Mutations in a minibinder designed against an archaeal phosphoglycolate phosphatase

The target was phosphoglycolate phosphatase from Archaea: MDVGKMRKTIISPSIEVVAFDVYGVILATTDEKAPRKGIIRLLDEGTWEGLTFCTCSDALTEDVLSGLNKADINPRYFDNFFKMPRKGANFNKQPKDFLPILKYYNLLKEPNKLLVIGDRKERDINPALKLGCQAIHVPMYYKRSSNIDINNYVKFLQK

The starting design was a 94-residue minibinder: MSYEKFGNILIVSREEYEKLSGKKVKFVAVYLIEGAKKKAVFVLDEKGDAYVVVVPEEELPELLEELKKAGNVGVRYAEPRERLRKKLLKILNQ

Folding the sequences together gives this model.
């Protein structure tokens, strides 16, 4: 009997760069913009491992920075903040374009070194996998009452 | 300021580290890097600022004592991931 799925993915040692969606992954999608449980621990452990972090948000970069500051998350955890265009009425189901991130980090020939962490299969996960990137799907962090520790799904420490 | 960077990590001298904020330390590791003449010490402060402090080998014991006092933390030894190792090896042998 499978009562529930609690999946922790230890990332491949090949990963060099991690791109985070922000709202629904790091911060709540509601007006609270509350930090996700376990996010600081995850970022600390990844920094120690020498991973490079960036964000890939639908939101304007200034909104992302404001939200991180409100949540007491140091923006210096992230090397870069990529903005993903919102085009069309149904953009939540349109794939994100991760090619600019691969190009920025010189990973076009090694897309498997980029890990995408997102909460939307069609917008985050499937397009990353299609390019040969790695991806981890986490449940959407909607509001504080639904705050599930991100470390239940992803682990950056190798030892 | 023209500090060397690796992602979110600032690679600094001991003097540069002492000028920067982040007084209380929450994690310290010495990077094991074959072929290096200097030592690289990873420091993560309680604000989430990350540094690699580069010191001559003879200064390492004093630096570690200061960092342990600043955070009341133990010291770990680790091998850095390949991209970071390559960056550090170049700096450590200059």
């Amino acid at each position: 009997m499978d009562v529930g799925k609690m999946r922790k993915t230890i990332i491949s040692p090949s990963i060099e760069v991690v791109a985070f969606d922000v709202y629904g992954v790091i911060l709540a999608t509601t007006d609270e913009k509350a930090p996700r449980k376990g996010i600081i621990r995850l970022l600390d452990e990844g920094t120690w491992e020498g991973l490079t972090f960036c964000t890939c948000s639908d939101a304007l970069t200034e909104d992302v920075l404001s939200g991180l500051n409100k949540a007491d998350i140091n923006p210096r955890y992230f090397d870069n903040f990529f903005k993903m265009p919102r085009k069309g009425a149904n953009f939540n189901k349109q794939p994100k374009d991760f090619l600019p991130i691969l190009k920025y980090y010189n990973l076009l020939k090694e897309p498997n070194k980029l890990l995408v962490i997102g909460d939307r299969k069609e917008r985050d996960i499937n397009p990353a996998l299609k390019l040969g990137c790695q991806a981890i799907h986490v449940p959407m962090y909607y509001k504080r009452s639904s705050n599930i520790d991100i470390n239940n799904y992803v682990k950056f420490l190798q030892k | 300021m023209s500090y060397e960077k690796f992602g979110n990590i600032l690679i600094v001298s001991r003097e540069e580290y002492e000028k920067l904020s982040g007084k209380k330390v929450k994690f310290v590791a010495v990077y094991l890097i074959e072929g290096a003449k200097k030592k690289a010490v990873f420091v993560l402060d309680e604000k989430g600022d990350a540094y690699v402090v580069v010191v001559p080998e003879e200064e390492l014991p004093e630096l570690l004592e200061e960092l342990k006092k600043a955070g009341n933390v133990g010291v770990r030894y680790a091998e850095p991931r390949e991209r970071l190792r390559k960056k550090l090896l170049k700096i450590l042998n200059q």

All structures and binding effects described here were computed, and none was measured.

The first mutant of the binder combined N8D, K26F, L44R and R81M. N8 had hydrogen-bonded to target T47, K26 and L44 had met target D44, and R81 had bonded to the backbone of target P13 and I15. The result was a large loss of predicted affinity. No reliable complex was obtained, and the simultaneous change of several polar contacts may have been responsible.

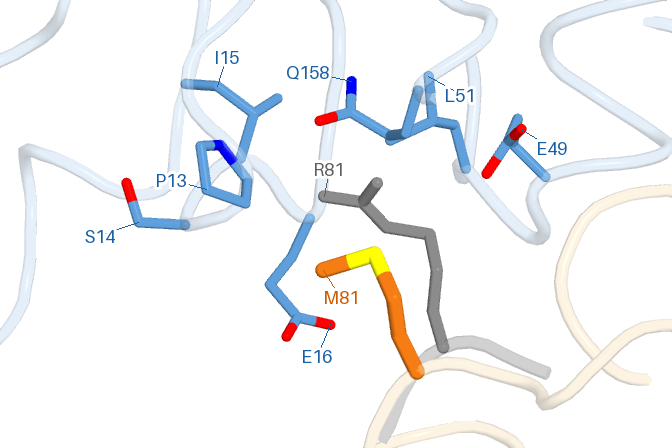
R81M, overlaid on the parent's pose near target P13, I15, E49 and L51, with the old side chain gray, the new one orange and target residues blue. In every panel, a dashed line is a polar contact in that particular model; only those that persist from model to model count as bonds in the text.

F6Y and R83H altered a strand residue that grazed target G50 and T52 and a helix residue that formed a salt bridge with target E16. Predicted affinity turned out essentially unchanged, and the parent was kept. Y6 rested on G50, while H83 lay against E16 without the salt bridge, suggesting that this charge pair was dispensable.

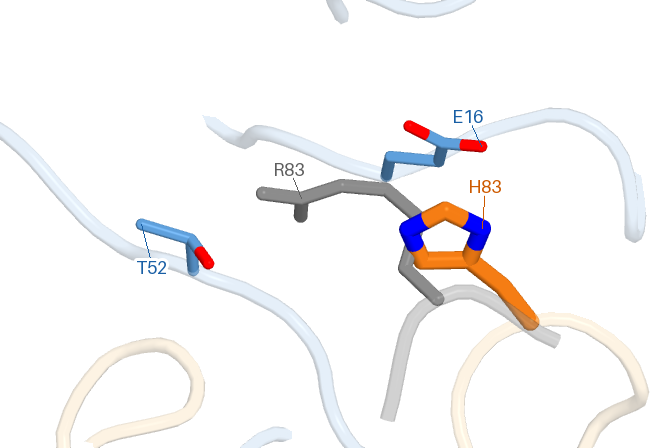
R83H beside target E16 and T52.

G7E replaced a loop glycine that lightly touched target T52 and D79, and L10A shortened a residue with no lasting target contact. This binder was predicted to be a much weaker hit than the parent. Its placement on the target was uncertain. A glutamate could have been repelled by D79, or either mutation could have disturbed the binder's fold.

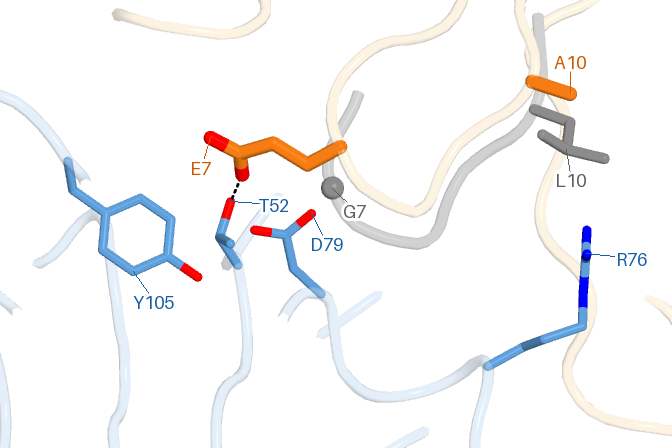
G7E and L10A, with target T52, R76, D79 and Y105.

K26L and K47T changed the lysine paired with target D44 and a loop lysine whose backbone bonded to target N74. Following these mutations, the modelled complex was less stable. L26 made no sustained contact, T47 of the binder only brushed N74, and binder R83 lost its salt bridge. Leucine cannot complement an aspartate's charge, which probably contributed.

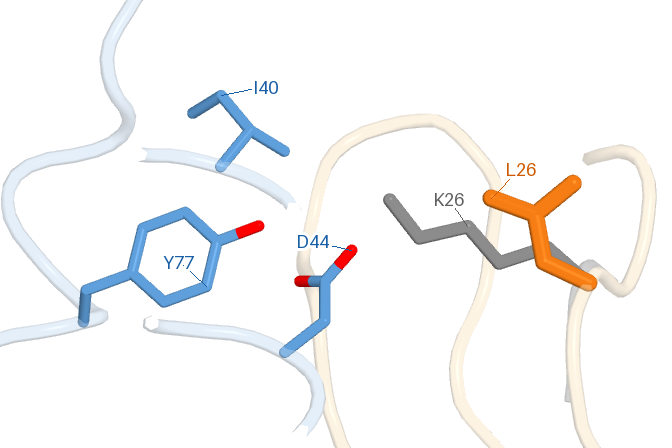
K26L near target I40, D44 and Y77.

F27I and R81V removed a ring lying on target W48 and the arginine that reached the backbone of target P13 and I15. Predicted binding came out about equal to that of the parent, which was retained. The binder shifted, with I27 off the target, V81 against target E49, and binder Y31 no longer bonded to W48. A new bond from binder R83 to the backbone of target G50 may have partly compensated.

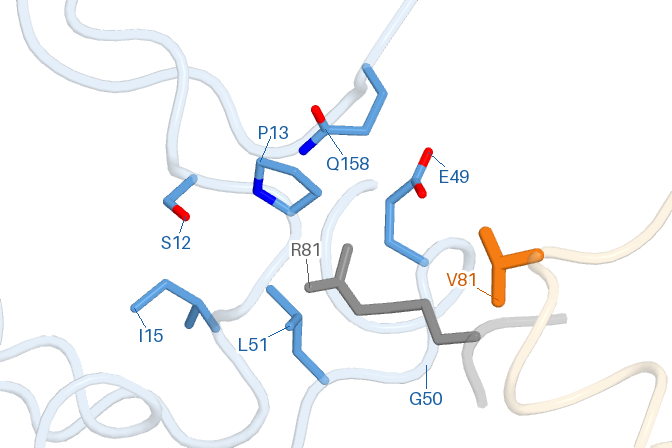
R81V among target P13, I15, E49 and L51.

F6S, G7K, F27I and D49E were tested together. F6 and G7 had lain at the margin near target T52, F27 on target W48, and D49 against target N74 and R76. With these in place, the binder was predicted to underperform the parent. E49 of the binder kept both partners and K7 reached target T52, D79 and Y105, but S6 lost contact, I27 left W48, and binder N8 lost its bond to target T47. The added contacts apparently did not offset these losses.

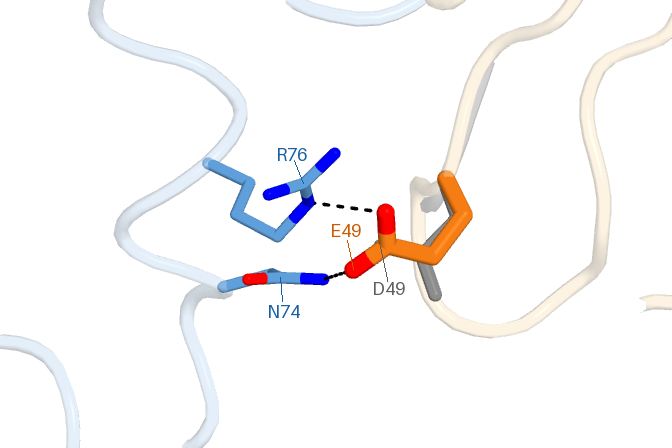
D49E with target N74 and R76.

N8D and K26E made acids of the asparagine bonded to target T47 and the lysine paired with target D44. The pair brought a large loss in predicted affinity, and no dependable binding mode emerged. Charge reversal opposite D44 was a plausible cause, although N8D had now appeared in two mutants without a settled complex and could have shared the blame.

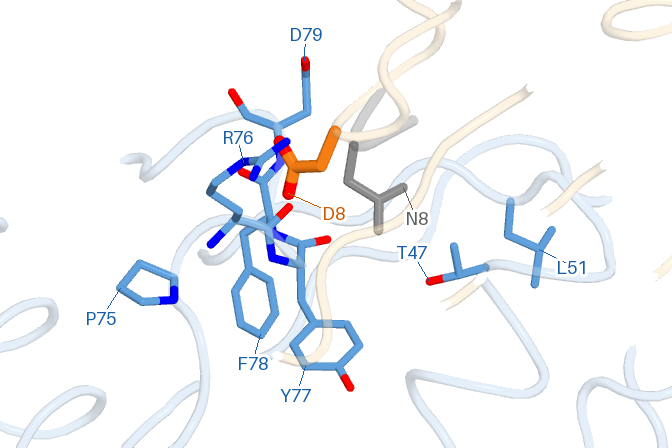
N8D, overlaid on the parent's pose near target T47, R76, Y77 and D79.

The next mutant carried L10I, A50F, R81Q and R83N. L10 had lain clear of the target, A50 had skimmed target T47, and the arginines had engaged the target segment from P13 to E16. Computed affinity turned out far lower, with no trustworthy arrangement of the chains. Each arginine had been replaced earlier without evident cost, so their joint removal or crowding by the bulky F50 seemed possible explanations.

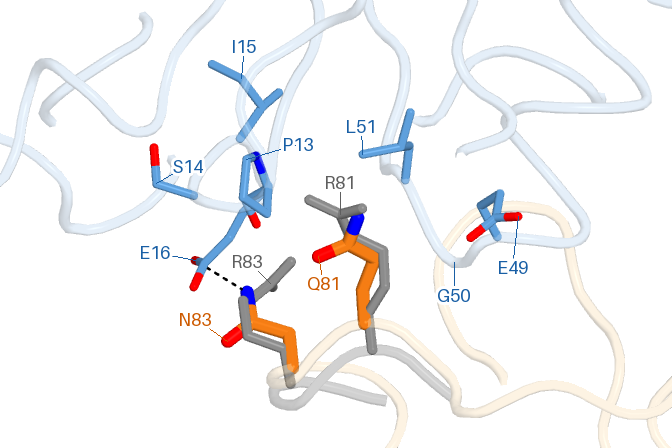
R81Q and R83N near target P13, I15, E16 and E49.

F6W, G7L, L10Y and F27Y enlarged two residues bordering target T52, one away from the target, and the ring on target W48. The resulting binder was a weaker predicted hit than the parent. W6 settled on target G50 and L7 on target T52 and D79, but Y27 scarcely reached W48. Binder N8 lost its bond to target T47, R83 lost its salt bridge, and K5 approached the like-charged target R76, so the added bulk may have unsettled neighbouring contacts.

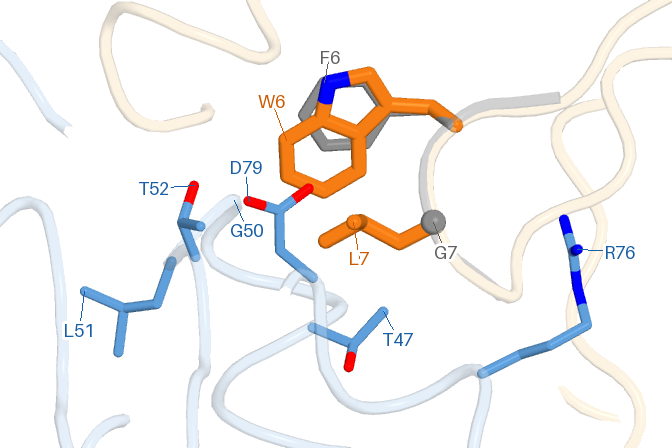
G7L and F6W near target G50, T52 and D79, with the parent overlaid on the new pose.

L44Q changed a strand leucine lying against target D44, and E57A a helix residue outside the interface. The complex was then predicted to be more stable, and this mutant became the parent. Q44 hydrogen-bonded to target D44 and W48, and binder R81 and E82 gained bonds to target S12, E49 and E16, although packing on W48 lessened and the R83 salt bridge was lost. An amide probably suited the aspartate better than leucine had, but the part played by E57A was not isolated.

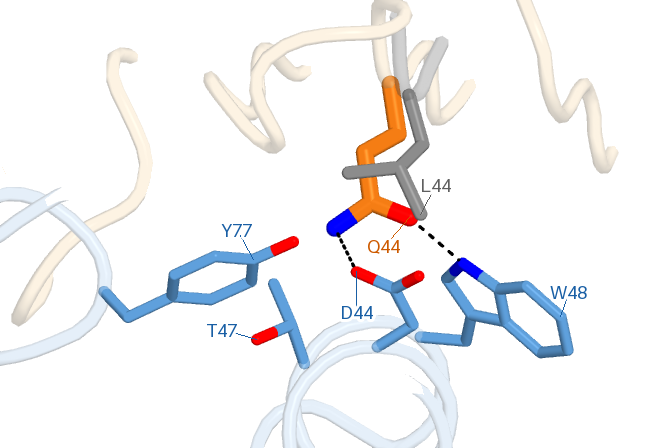
L44Q with target D44, T47, W48 and Y77.

K38G, F42I, V54I and L89E followed. Of these positions only F42 had touched the target, at T47 and W48. Modelled binding came out stronger than for the parent, and all four mutations were carried forward. I42 remained on W48, binder I9 drew away from T47, and binder R81 gained a salt bridge with target E49. That bridge may have helped, as may changes within the binder, but no single mutation could be credited.

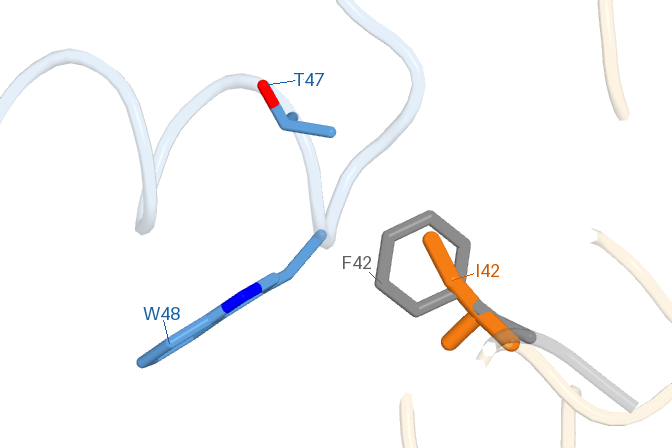
F42I against target T47 and W48.

E34P altered a loop residue away from the target, and L84I a helix residue just within reach of target G50. With both in place, the binder was predicted to outbind the parent, which it replaced. I84 packed against G50, while binder N8 gave up its bond to target T47. The branched side chain may have fitted the exposed backbone at the glycine more closely, and proline may have stiffened its loop.

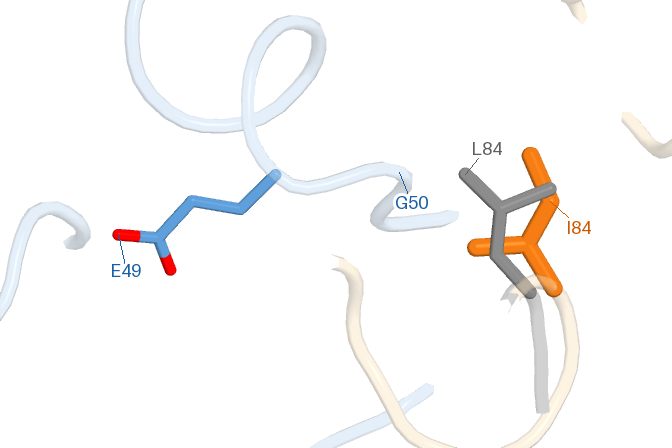
L84I beside target E49 and G50.

Y17F, F27H, K47N and L63F changed the ring on target W48 (F27), the residue bonded through its backbone to target N74 (K47), and two helix residues remote from the target. Predicted affinity fell steeply. H27 still lay on W48 and N47 kept the backbone bond, so the contacts did not explain the loss.

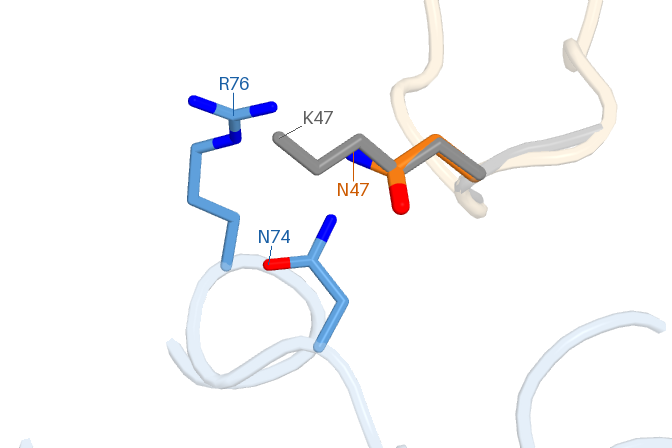
K47N near target N74 and R76.

F27M and I84K replaced the hydrophobic residues resting on target W48 and G50, respectively. Predicted affinity turned out much lower. M27 stayed on W48, and K84 hydrogen-bonded to target G50 and T52. However, binder R81 lost its backbone bond and salt bridge to target E49, and binder E82 its bond to target E16. The lysine may have made its own contacts at the expense of its neighbours.

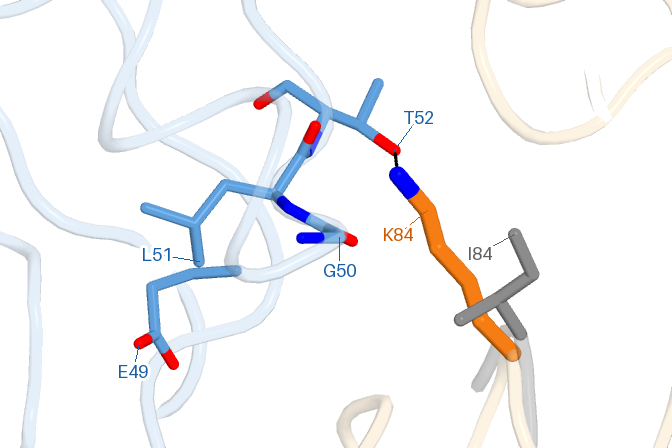
I84K with target E49, G50, L51 and T52.

Q44Y and K47M changed the glutamine bonded to target D44 and W48 and the lysine adjoining target N74. This binder was predicted to be a far weaker hit than the parent. M47 preserved the backbone bond to N74, whereas Y44 packed on D44 and bonded to target T47 instead. Forfeiting the glutamine's hydrogen bonds was the likeliest cause.

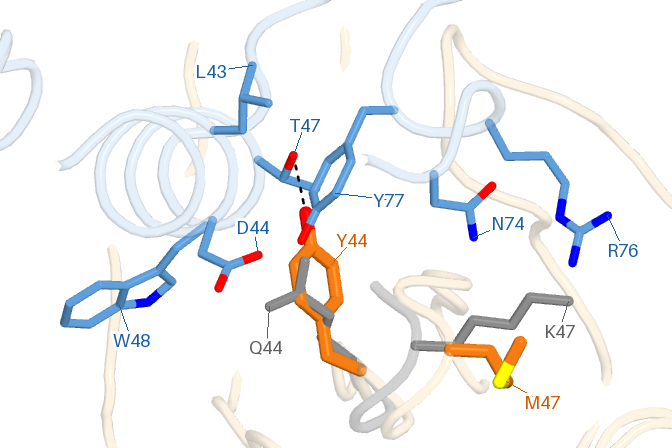
Q44Y and K47M with target D44, T47, W48 and N74.

Y31F removed a hydroxyl bonded to the backbone of target W48 and G50, and R83Y replaced the arginine lying along target E16. The computed complex was much less stable. F31 made only glancing contact with W48, and Y83 bonded to G50 but lost the backbone bond to E16. Binder R81 also lost contacts with target S12, E49 and L51, suggesting that the hydroxyl's removal, the new ring, or both had loosened this region.

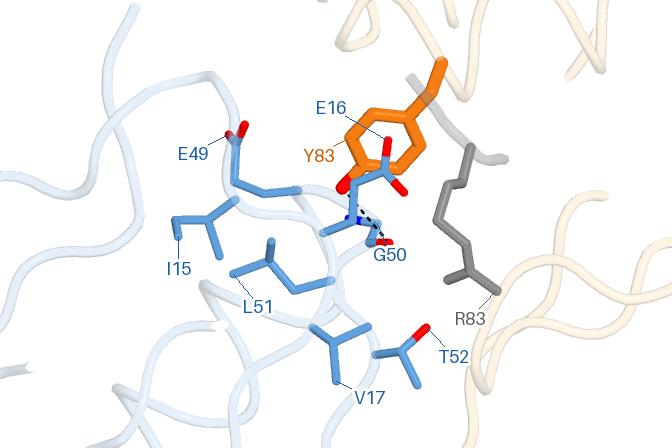
R83Y near target E16, E49, G50 and T52.

Y31R and R83K placed flexible cations at the same two positions, which had held the target backbone at W48, G50 and E16. Predicted binding came out far weaker than for the parent, and the binder could not be placed with confidence. Since lysine retained the charge at position 83 and histidine had been tolerated there, loss of the tyrosine seemed the more probable cause.

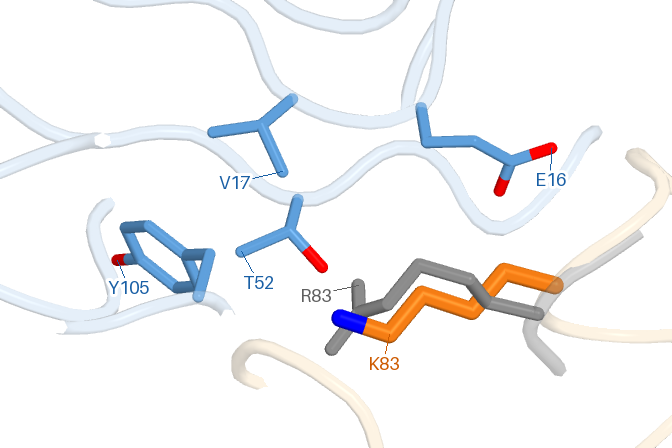
R83K, overlaid on the parent's pose near target E16, V17 and T52.

Q44R and A78E introduced charges at the glutamine bonded to target D44 and W48 and at an alanine on the fringe of W48. With these in place, the binder was predicted to fall far short of the parent. R44 formed a salt bridge with D44 and E78 made no lasting contact, but the binder shifted, parting its K26 from D44 and its F27 from W48. The arginine appeared to have displaced an existing charge pair rather than added to it.

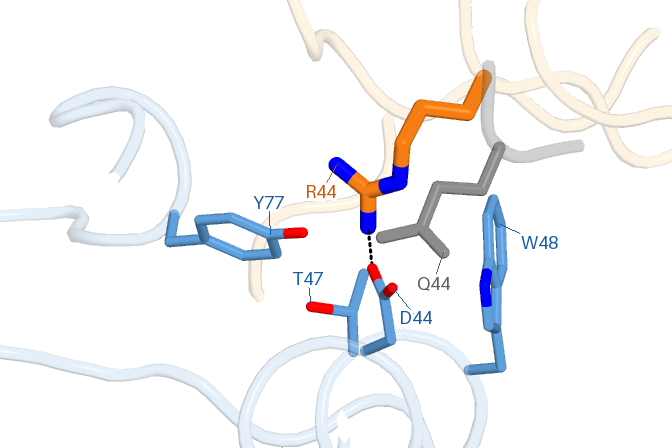
Q44R with target D44, T47, W48 and Y77.

The best design carried E34P, K38G, F42I, L44Q, V54I, E57A, L84I and L89E. It had a confidently modelled interface and was predicted to bind far better than the starting design.

Its sequence was: MSYEKFGNILIVSREEYEKLSGKKVKFVAVYLIPGAKGKAVIVQDEKGDAYVVIVPAEELPELLEELKKAGNVGVRYAEPRERIRKKLEKILNQ

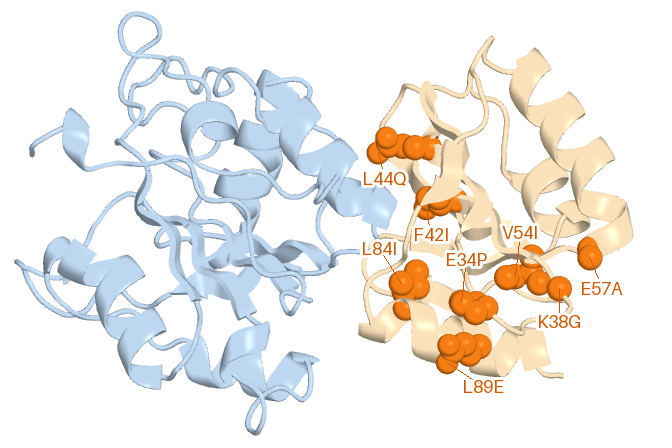
The whole final complex, with the target pale blue, the binder pale orange and the side chains that differ from the start as orange spheres.

Overall, the predictions favored a binder whose strands covered target D44, T47 and W48 with a mixture of polar and hydrophobic groups. D44 was best met by lysine at binder position 26 and a neutral amide at 44, which also bonded to W48. Phenylalanine at 27 and isoleucine at 42 packed on W48, and tyrosine at 31 supplied a hydroxyl to the adjacent target backbone. On one flank, binder N8 met target Y77, and the K47 backbone and acidic D49 held target N74 and R76. On the other, binder R81 engaged target E49 and the backbone from S12 to I15, the backbone at binder positions 82 and 83 bonded to target E16, and isoleucine at 84 covered target G50.

The predictions disfavored mutants that removed the charge at binder position 26, placed an acid at 8 or any tested side chain at 7, put arginine or tyrosine at 44, replaced Y31, or put lysine at 84. Because every mutation was tested alongside others, these preferences remained inferences. New contacts generally brought no predicted benefit when they cost the hydrogen bonds and charge pairs around them.